# Mutations in a nanobody designed against MoaD

The target was MoaD, a molybdopterin biosynthesis protein from the Azotobacter group.

Target sequence: MPTLFVPAPFRKSVEDLSRLEVGAGSVSALLREVDTRYPGFNAQLHGPDGSVKKYIRIFVNGKDIKALDGMETALDTRDEVFIVSAMAGG

Starting nanobody (numbered sequentially, like the target): EVQLLESGGGLVQPGGSLRLSCAASGRTISSYRMAWFRQAPGKERELVSEIRSDGSTDYADSVKGRFTISRDNSKNTLYLQMNSLKPEDTAVYYCNALEVRPSSITQYWGQGTLVTVSS

Modelled complex:
Amino acid sequence: MPTLFVPAPFRKSVEDLSRLEVGAGSVSALLREVDTRYPGFNAQLHGPDGSVKKYIRIFVNGKDIKALDGMETALDTRDEVFIVSAMAGG
Amino acid sequence: EVQLLESGGGLVQPGGSLRLSCAASGRTISSYRMAWFRQAPGKERELVSEIRSDGSTDYADSVKGRFTISRDNSKNTLYLQMNSLKPEDTAVYYCNALEVRPSSITQYWGQGTLVTVSS
């Protein structure tokens, strides 16, 4: 299963876990599955207009999804998905 | 460790220009993803522009055509050229670097430089 790496500001919404294994075929599907398990998770990623907040960046295997297929970026079982937030220092 | 130091902020009239610099020390940043963020009073910090190690760039819609991000690897320095400045551009501007490793992403920040656009 793909692994989601959760930045510190979001960990309280996922039982303080820093990583989750999530069965999903795309980034968008992964985020929906996490929100299903932990209601309110996706609300932290989106602004009032429903788009991803401007200080949130998402990487798959070290590549920004903007350079891939965005939210429809395909995931394999060993893929590593990182959410990076400007609200966390260091 | 990487240390980032911004400079070039100041007070400027609408329509004016400024060039921000972010000097990096400690490590060479040529392979890092570099970015400018800004935060206006009472607002969330937002991405302004970024430049990848391959030289490709992105801009927030609000600054496209007015701002230009660039990098000089020989000086280990990131730049933001800001033209046609508007009062809405008033913010503290932060330099950001991401070091991407196989199993981790490390984020570095500067202390910020204030840009005020006012008559």

Nothing was measured experimentally; all structures and effects on binding are computed predictions.

## Q107T

The CDR3 mutation Q107T made predicted binding much weaker than in the starting design, the initial baseline. Q107 had hydrogen-bonded to target R57 and the backbone of target S85. With threonine, the complex could not be modelled reliably, perhaps because the shorter side chain could not reach these partners.

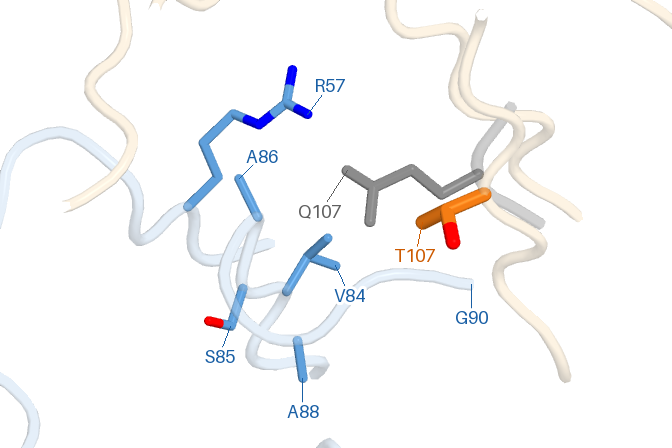
Q107T near target R57, V84, S85 and A86, with the old side chain gray, the new one orange and target residues blue. The close-ups each come from a single predicted structure, whose polar contacts are dashed; a bond that most other predictions lack is treated as absent in the text.

## E99D

Predicted binding was essentially unchanged by E99D in CDR3. Neither residue contacted the target consistently, and both carry a negative charge. The baseline kept E99.

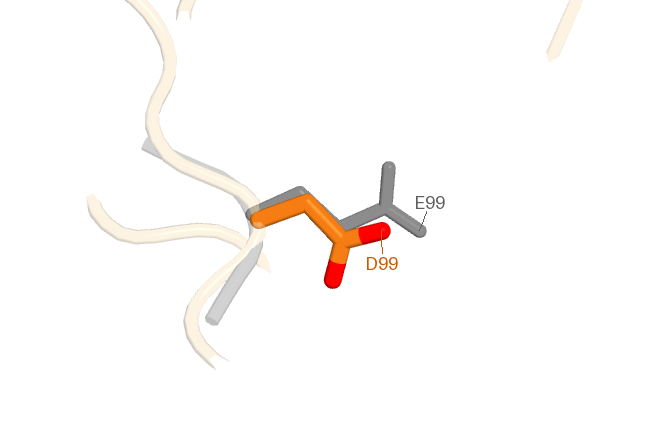
E99D, with no target residue close enough to draw.

## I105M

With I105M in CDR3, predicted binding was stronger. Isoleucine had rested against F59, F82 and V84, a hydrophobic patch on the target's strands. Methionine kept F59 and F82 but exchanged V84 for loop residue G62. Elsewhere, binder Q107 picked up V84 and the backbone of binder S103 hydrogen-bonded to target E80, while binder L98 lost contact with target R57. The flexible, unbranched methionine may have let CDR3 settle more comfortably. This design became the baseline.

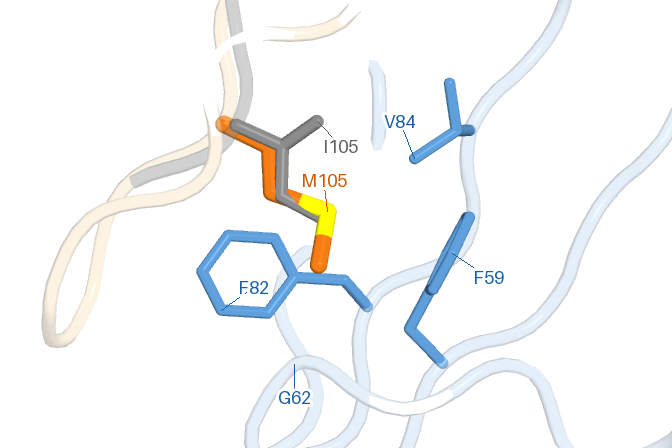
I105M beside target F59, G62, F82 and V84.

## E50R

Reversing a CDR2 charge with E50R gave much weaker predicted binding. E50 lay near the like-charged target D64, but in the starting design it had also formed a salt bridge with target R57. The arginine design had no dependable binding pose. Added bulk and repulsion from R57 plausibly outweighed any attraction to D64.

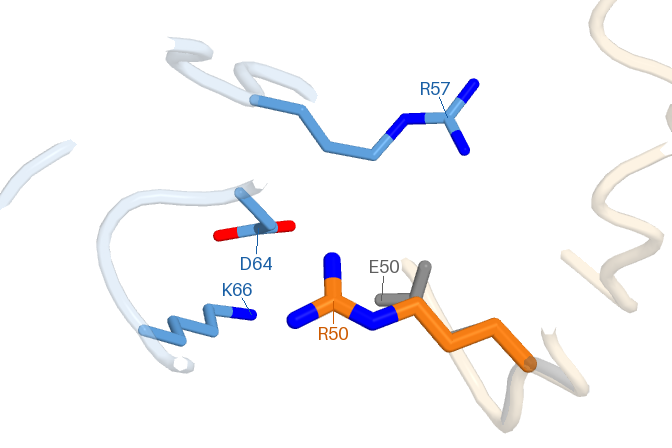
E50R laid onto the earlier design's pose, near target R57, D64 and K66.

## S103D

S103D, in CDR3, weakened predicted binding. Serine had hydrogen-bonded to target E80 through both backbone and side chain, whereas aspartate only grazed target F5, E80 and F82. Binder M105 gained contact with target V84, but replacing a hydrogen-bond donor with a negative charge beside E80 probably cost more.

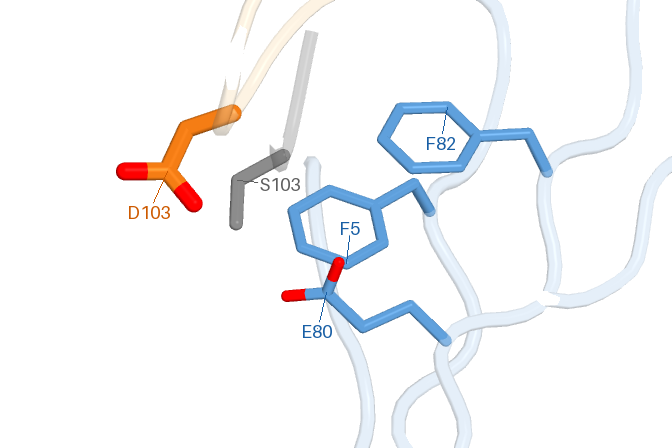
S103D beside target F5, E80 and F82.

## L98V

Predicted binding became much weaker with L98V in CDR3. Leucine had packed against the aromatic ring of target F59, and the valine design found no convincing placement. Valine is also hydrophobic, but it is shorter and may have fallen short of the ring.

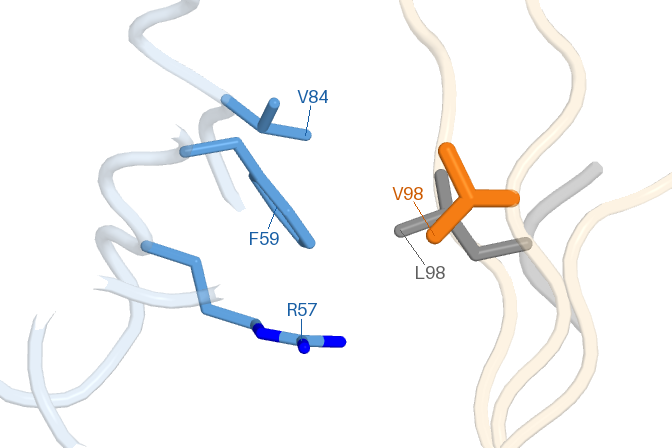
L98V near target R57, F59 and V84.

## L98T

L98T likewise left predicted binding far weaker than the baseline's, and the pose was again uncertain. Threonine shares valine's short, branched shape and adds a hydroxyl, making it an unlikely substitute for leucine against target F59.

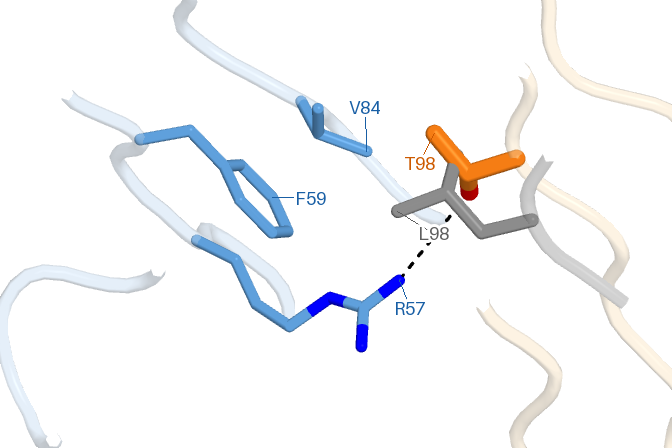
L98T near target R57, F59 and V84.

## L98W

Enlarging the same residue with L98W also produced much weaker predicted binding. No trustworthy complex emerged. Tryptophan may have been too bulky for the space beside target F59, which suggested that fit mattered as well as hydrophobicity.

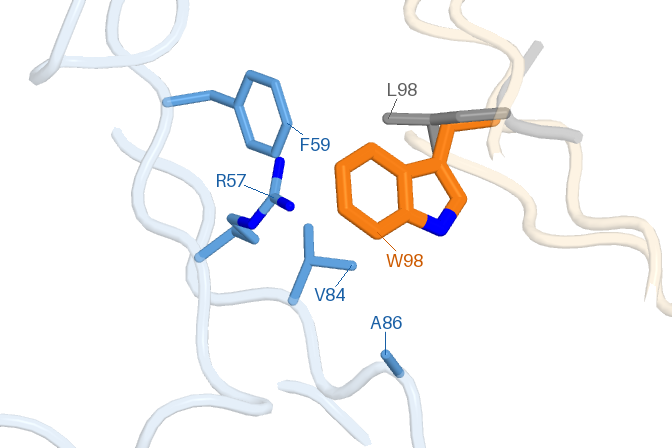
L98W near target R57, F59, V84 and A86.

## N96L

The N96L design, altered at the base of CDR3, had much weaker predicted binding. Asparagine had hydrogen-bonded to R57 on a target strand. Leucine is similar in size, but its side chain cannot accept a hydrogen bond, a likely reason that no reliable pose was found.

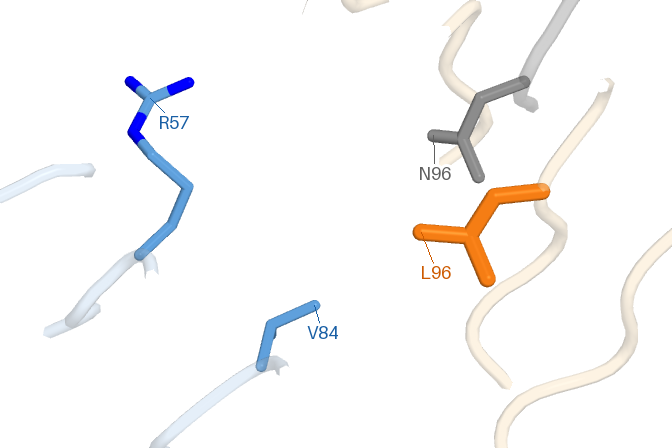
N96L near target R57 and V84.

## V100P

Introducing proline into CDR3 with V100P weakened predicted binding greatly. Valine had only brushed target G62, too slight a contact to explain why the pose became uncertain. Proline restricts the backbone and removes its amide hydrogen, so it may have distorted the loop.

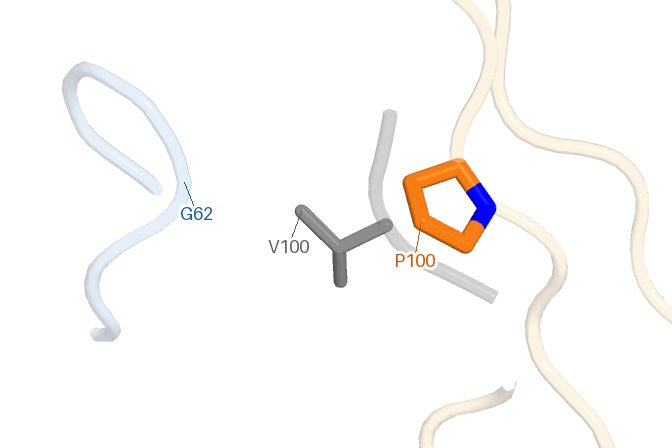
V100P near target G62.

## S104N

For S104N in CDR3, predicted binding was weaker. Both residues made only glancing contact with target F82, but the neighboring binder S103 lost its backbone hydrogen bond to target E80. The effect therefore seemed indirect, perhaps arising from a shift in the loop.

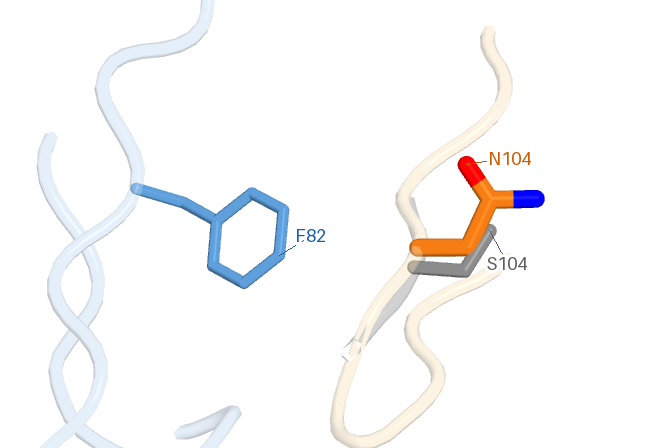
S104N beside target F82.

## S103T

The conservative mutation S103T resulted in weaker predicted binding. Threonine retained a hydroxyl yet lost serine's hydrogen bonds to target E80, touching F5, E80 and F82 only lightly. New contacts, from binder R33 to the target G62 backbone and from binder M105 to target V84, did not compensate. Since both aspartate and threonine lost the E80 bonds, serine's small size probably mattered along with its hydroxyl.

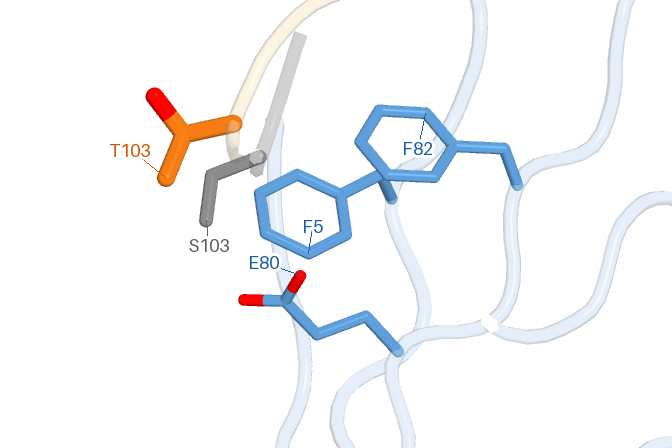
S103T beside target F5, E80 and F82.

## N96H

Much weaker predicted binding followed N96H, and the nanobody could not be placed with confidence. Histidine can accept hydrogen bonds, but its ring may not have reproduced asparagine's geometry toward target R57. Together with N96L, this pointed to a need for a compact, precisely placed acceptor.

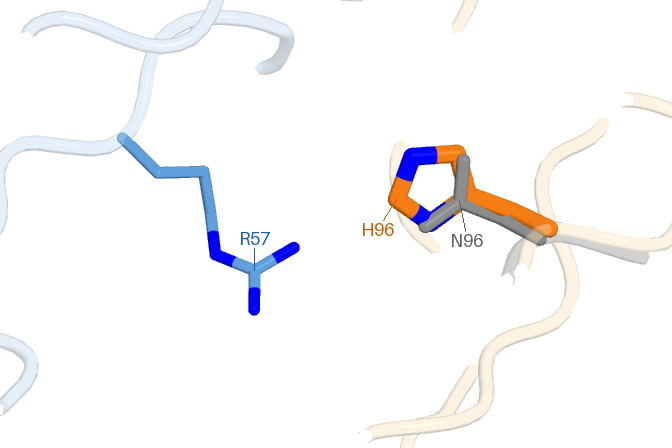
N96H near target R57.

## R52D

The CDR2 charge reversal R52D made predicted binding much stronger. Arginine had no consistent target partner, while aspartate made light contact with K63 in a target loop. Binder framework residue L47 also came to rest against target R57. Such modest contacts hardly explained the size of the gain, which may have come from replacing a positive charge near the lysine with a negative one. R52D joined I105M in the baseline.

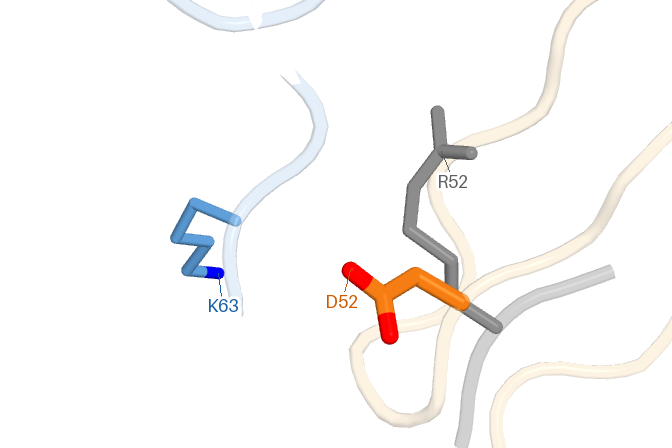
R52D near target K63.

## E99D with I105M and R52D

On this baseline, E99D weakened predicted binding and was not kept. Position 99 still had no regular target contact, but binder S103 lost its packing against target F5 and its hydrogen bonds to E80. A mutation that had been neutral earlier thus carried a cost in a different background, possibly by altering the shape of CDR3.

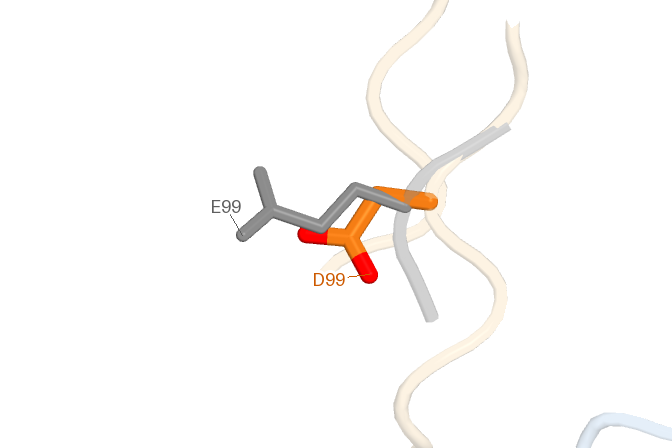
E99D in the updated design, with no target residue close enough to draw.

## L98F

Predicted binding was far weaker with L98F. Phenylalanine kept leucine's contact with target F59 and added V84, while binder V100 packed against target G62 and F82. However, binder M105 shifted from F59 to V84, binder R33 lost its salt bridge to target D64, and binder L47 left target R57. The ring seemed to gain contacts by displacing its neighbors. All the replacements tried for L98, smaller or larger, had now fared much worse.

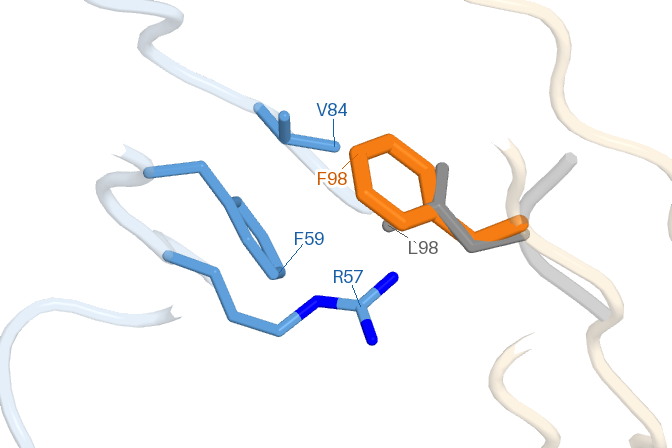
L98F near target R57, F59 and V84.

## R33I

In CDR1, R33I strengthened predicted binding. Arginine had packed on target F59 and formed a salt bridge with D64, but it also sat near the positive R57. Isoleucine kept only the F59 contact, and binder E50 now packed against D64. The design also lost the salt bridge between binder D58 and target K66, the contact of binder M105 with target G62, and the hydrogen bond from binder Q107 to R57. Nonpolar packing without repulsion from R57 apparently outweighed these losses. R33I entered the baseline.

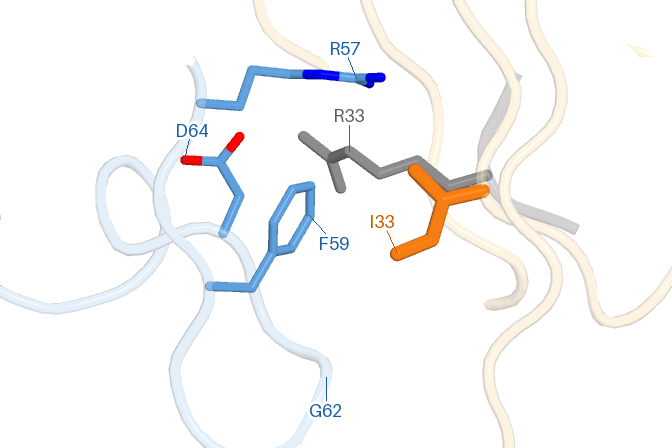
R33I near target R57, F59, G62 and D64.

## M105F

Placing an aromatic ring in CDR3 with M105F led to weaker predicted binding. Methionine had spanned target F59 and F82, whereas phenylalanine contacted F82 and V84 and left F59. Like the original isoleucine, it may have been less able than methionine to adapt to this patch. M105 was retained.

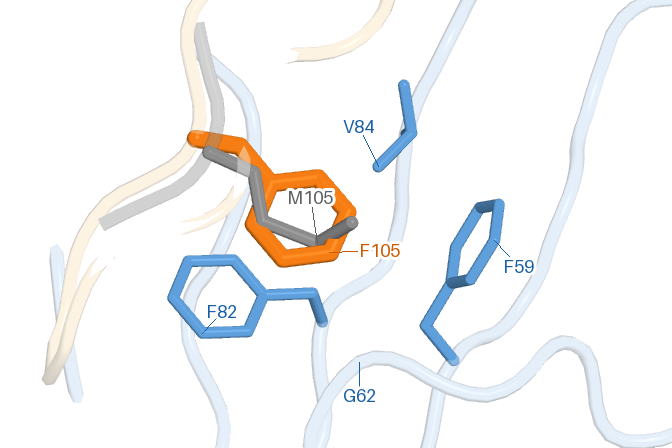
M105F beside target F59, G62, F82 and V84.

## The final design

The best design combined R33I, R52D and I105M. Its predicted binding was much stronger than that of the starting nanobody, and its interface was modelled with confidence.

Final sequence: EVQLLESGGGLVQPGGSLRLSCAASGRTISSYIMAWFRQAPGKERELVSEIDSDGSTDYADSVKGRFTISRDNSKNTLYLQMNSLKPEDTAVYYCNALEVRPSSMTQYWGQGTLVTVSS

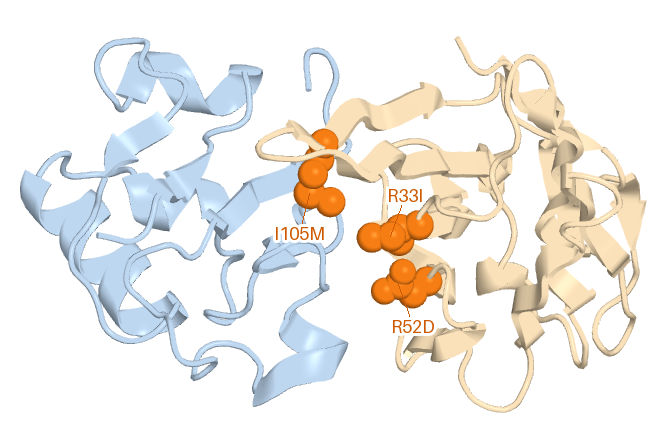
The final complex, with the target pale blue, the binder pale orange and side chains that differ from the start shown as orange spheres.

## What the predictions favored against MoaD

The predictions favored well-fitted, nonaromatic hydrophobic side chains on the target's strands. Binder I33, L98 and M105 converged on target F59, with M105 extending to F82. Position 98 tolerated only leucine among the residues tried, and position 105 did best with flexible methionine.

Around this patch, they favored complementary charges and precise hydrogen bonds. In the final model, target R57 paired with binder E50 and N96, and target K63 formed salt bridges with binder D52 and D54. The small S103 bonded to target E80, while the longer Q107 reached the backbone of target S85 and G90. The framework contributed too, with F37 and W109 against target A86, E44 against target Y55, and E46 and L47 at target K54, although these positions were never varied.

The predictions argued against positive charges near target R57 or K63, large rings at binder positions 98 and 105, proline at 100, and the replacements tried for N96 and Q107. They also favored leaving the CDR3 residues around S103 alone, since even small changes at 99, 103 or 104 could cost its hydrogen bonding to target E80.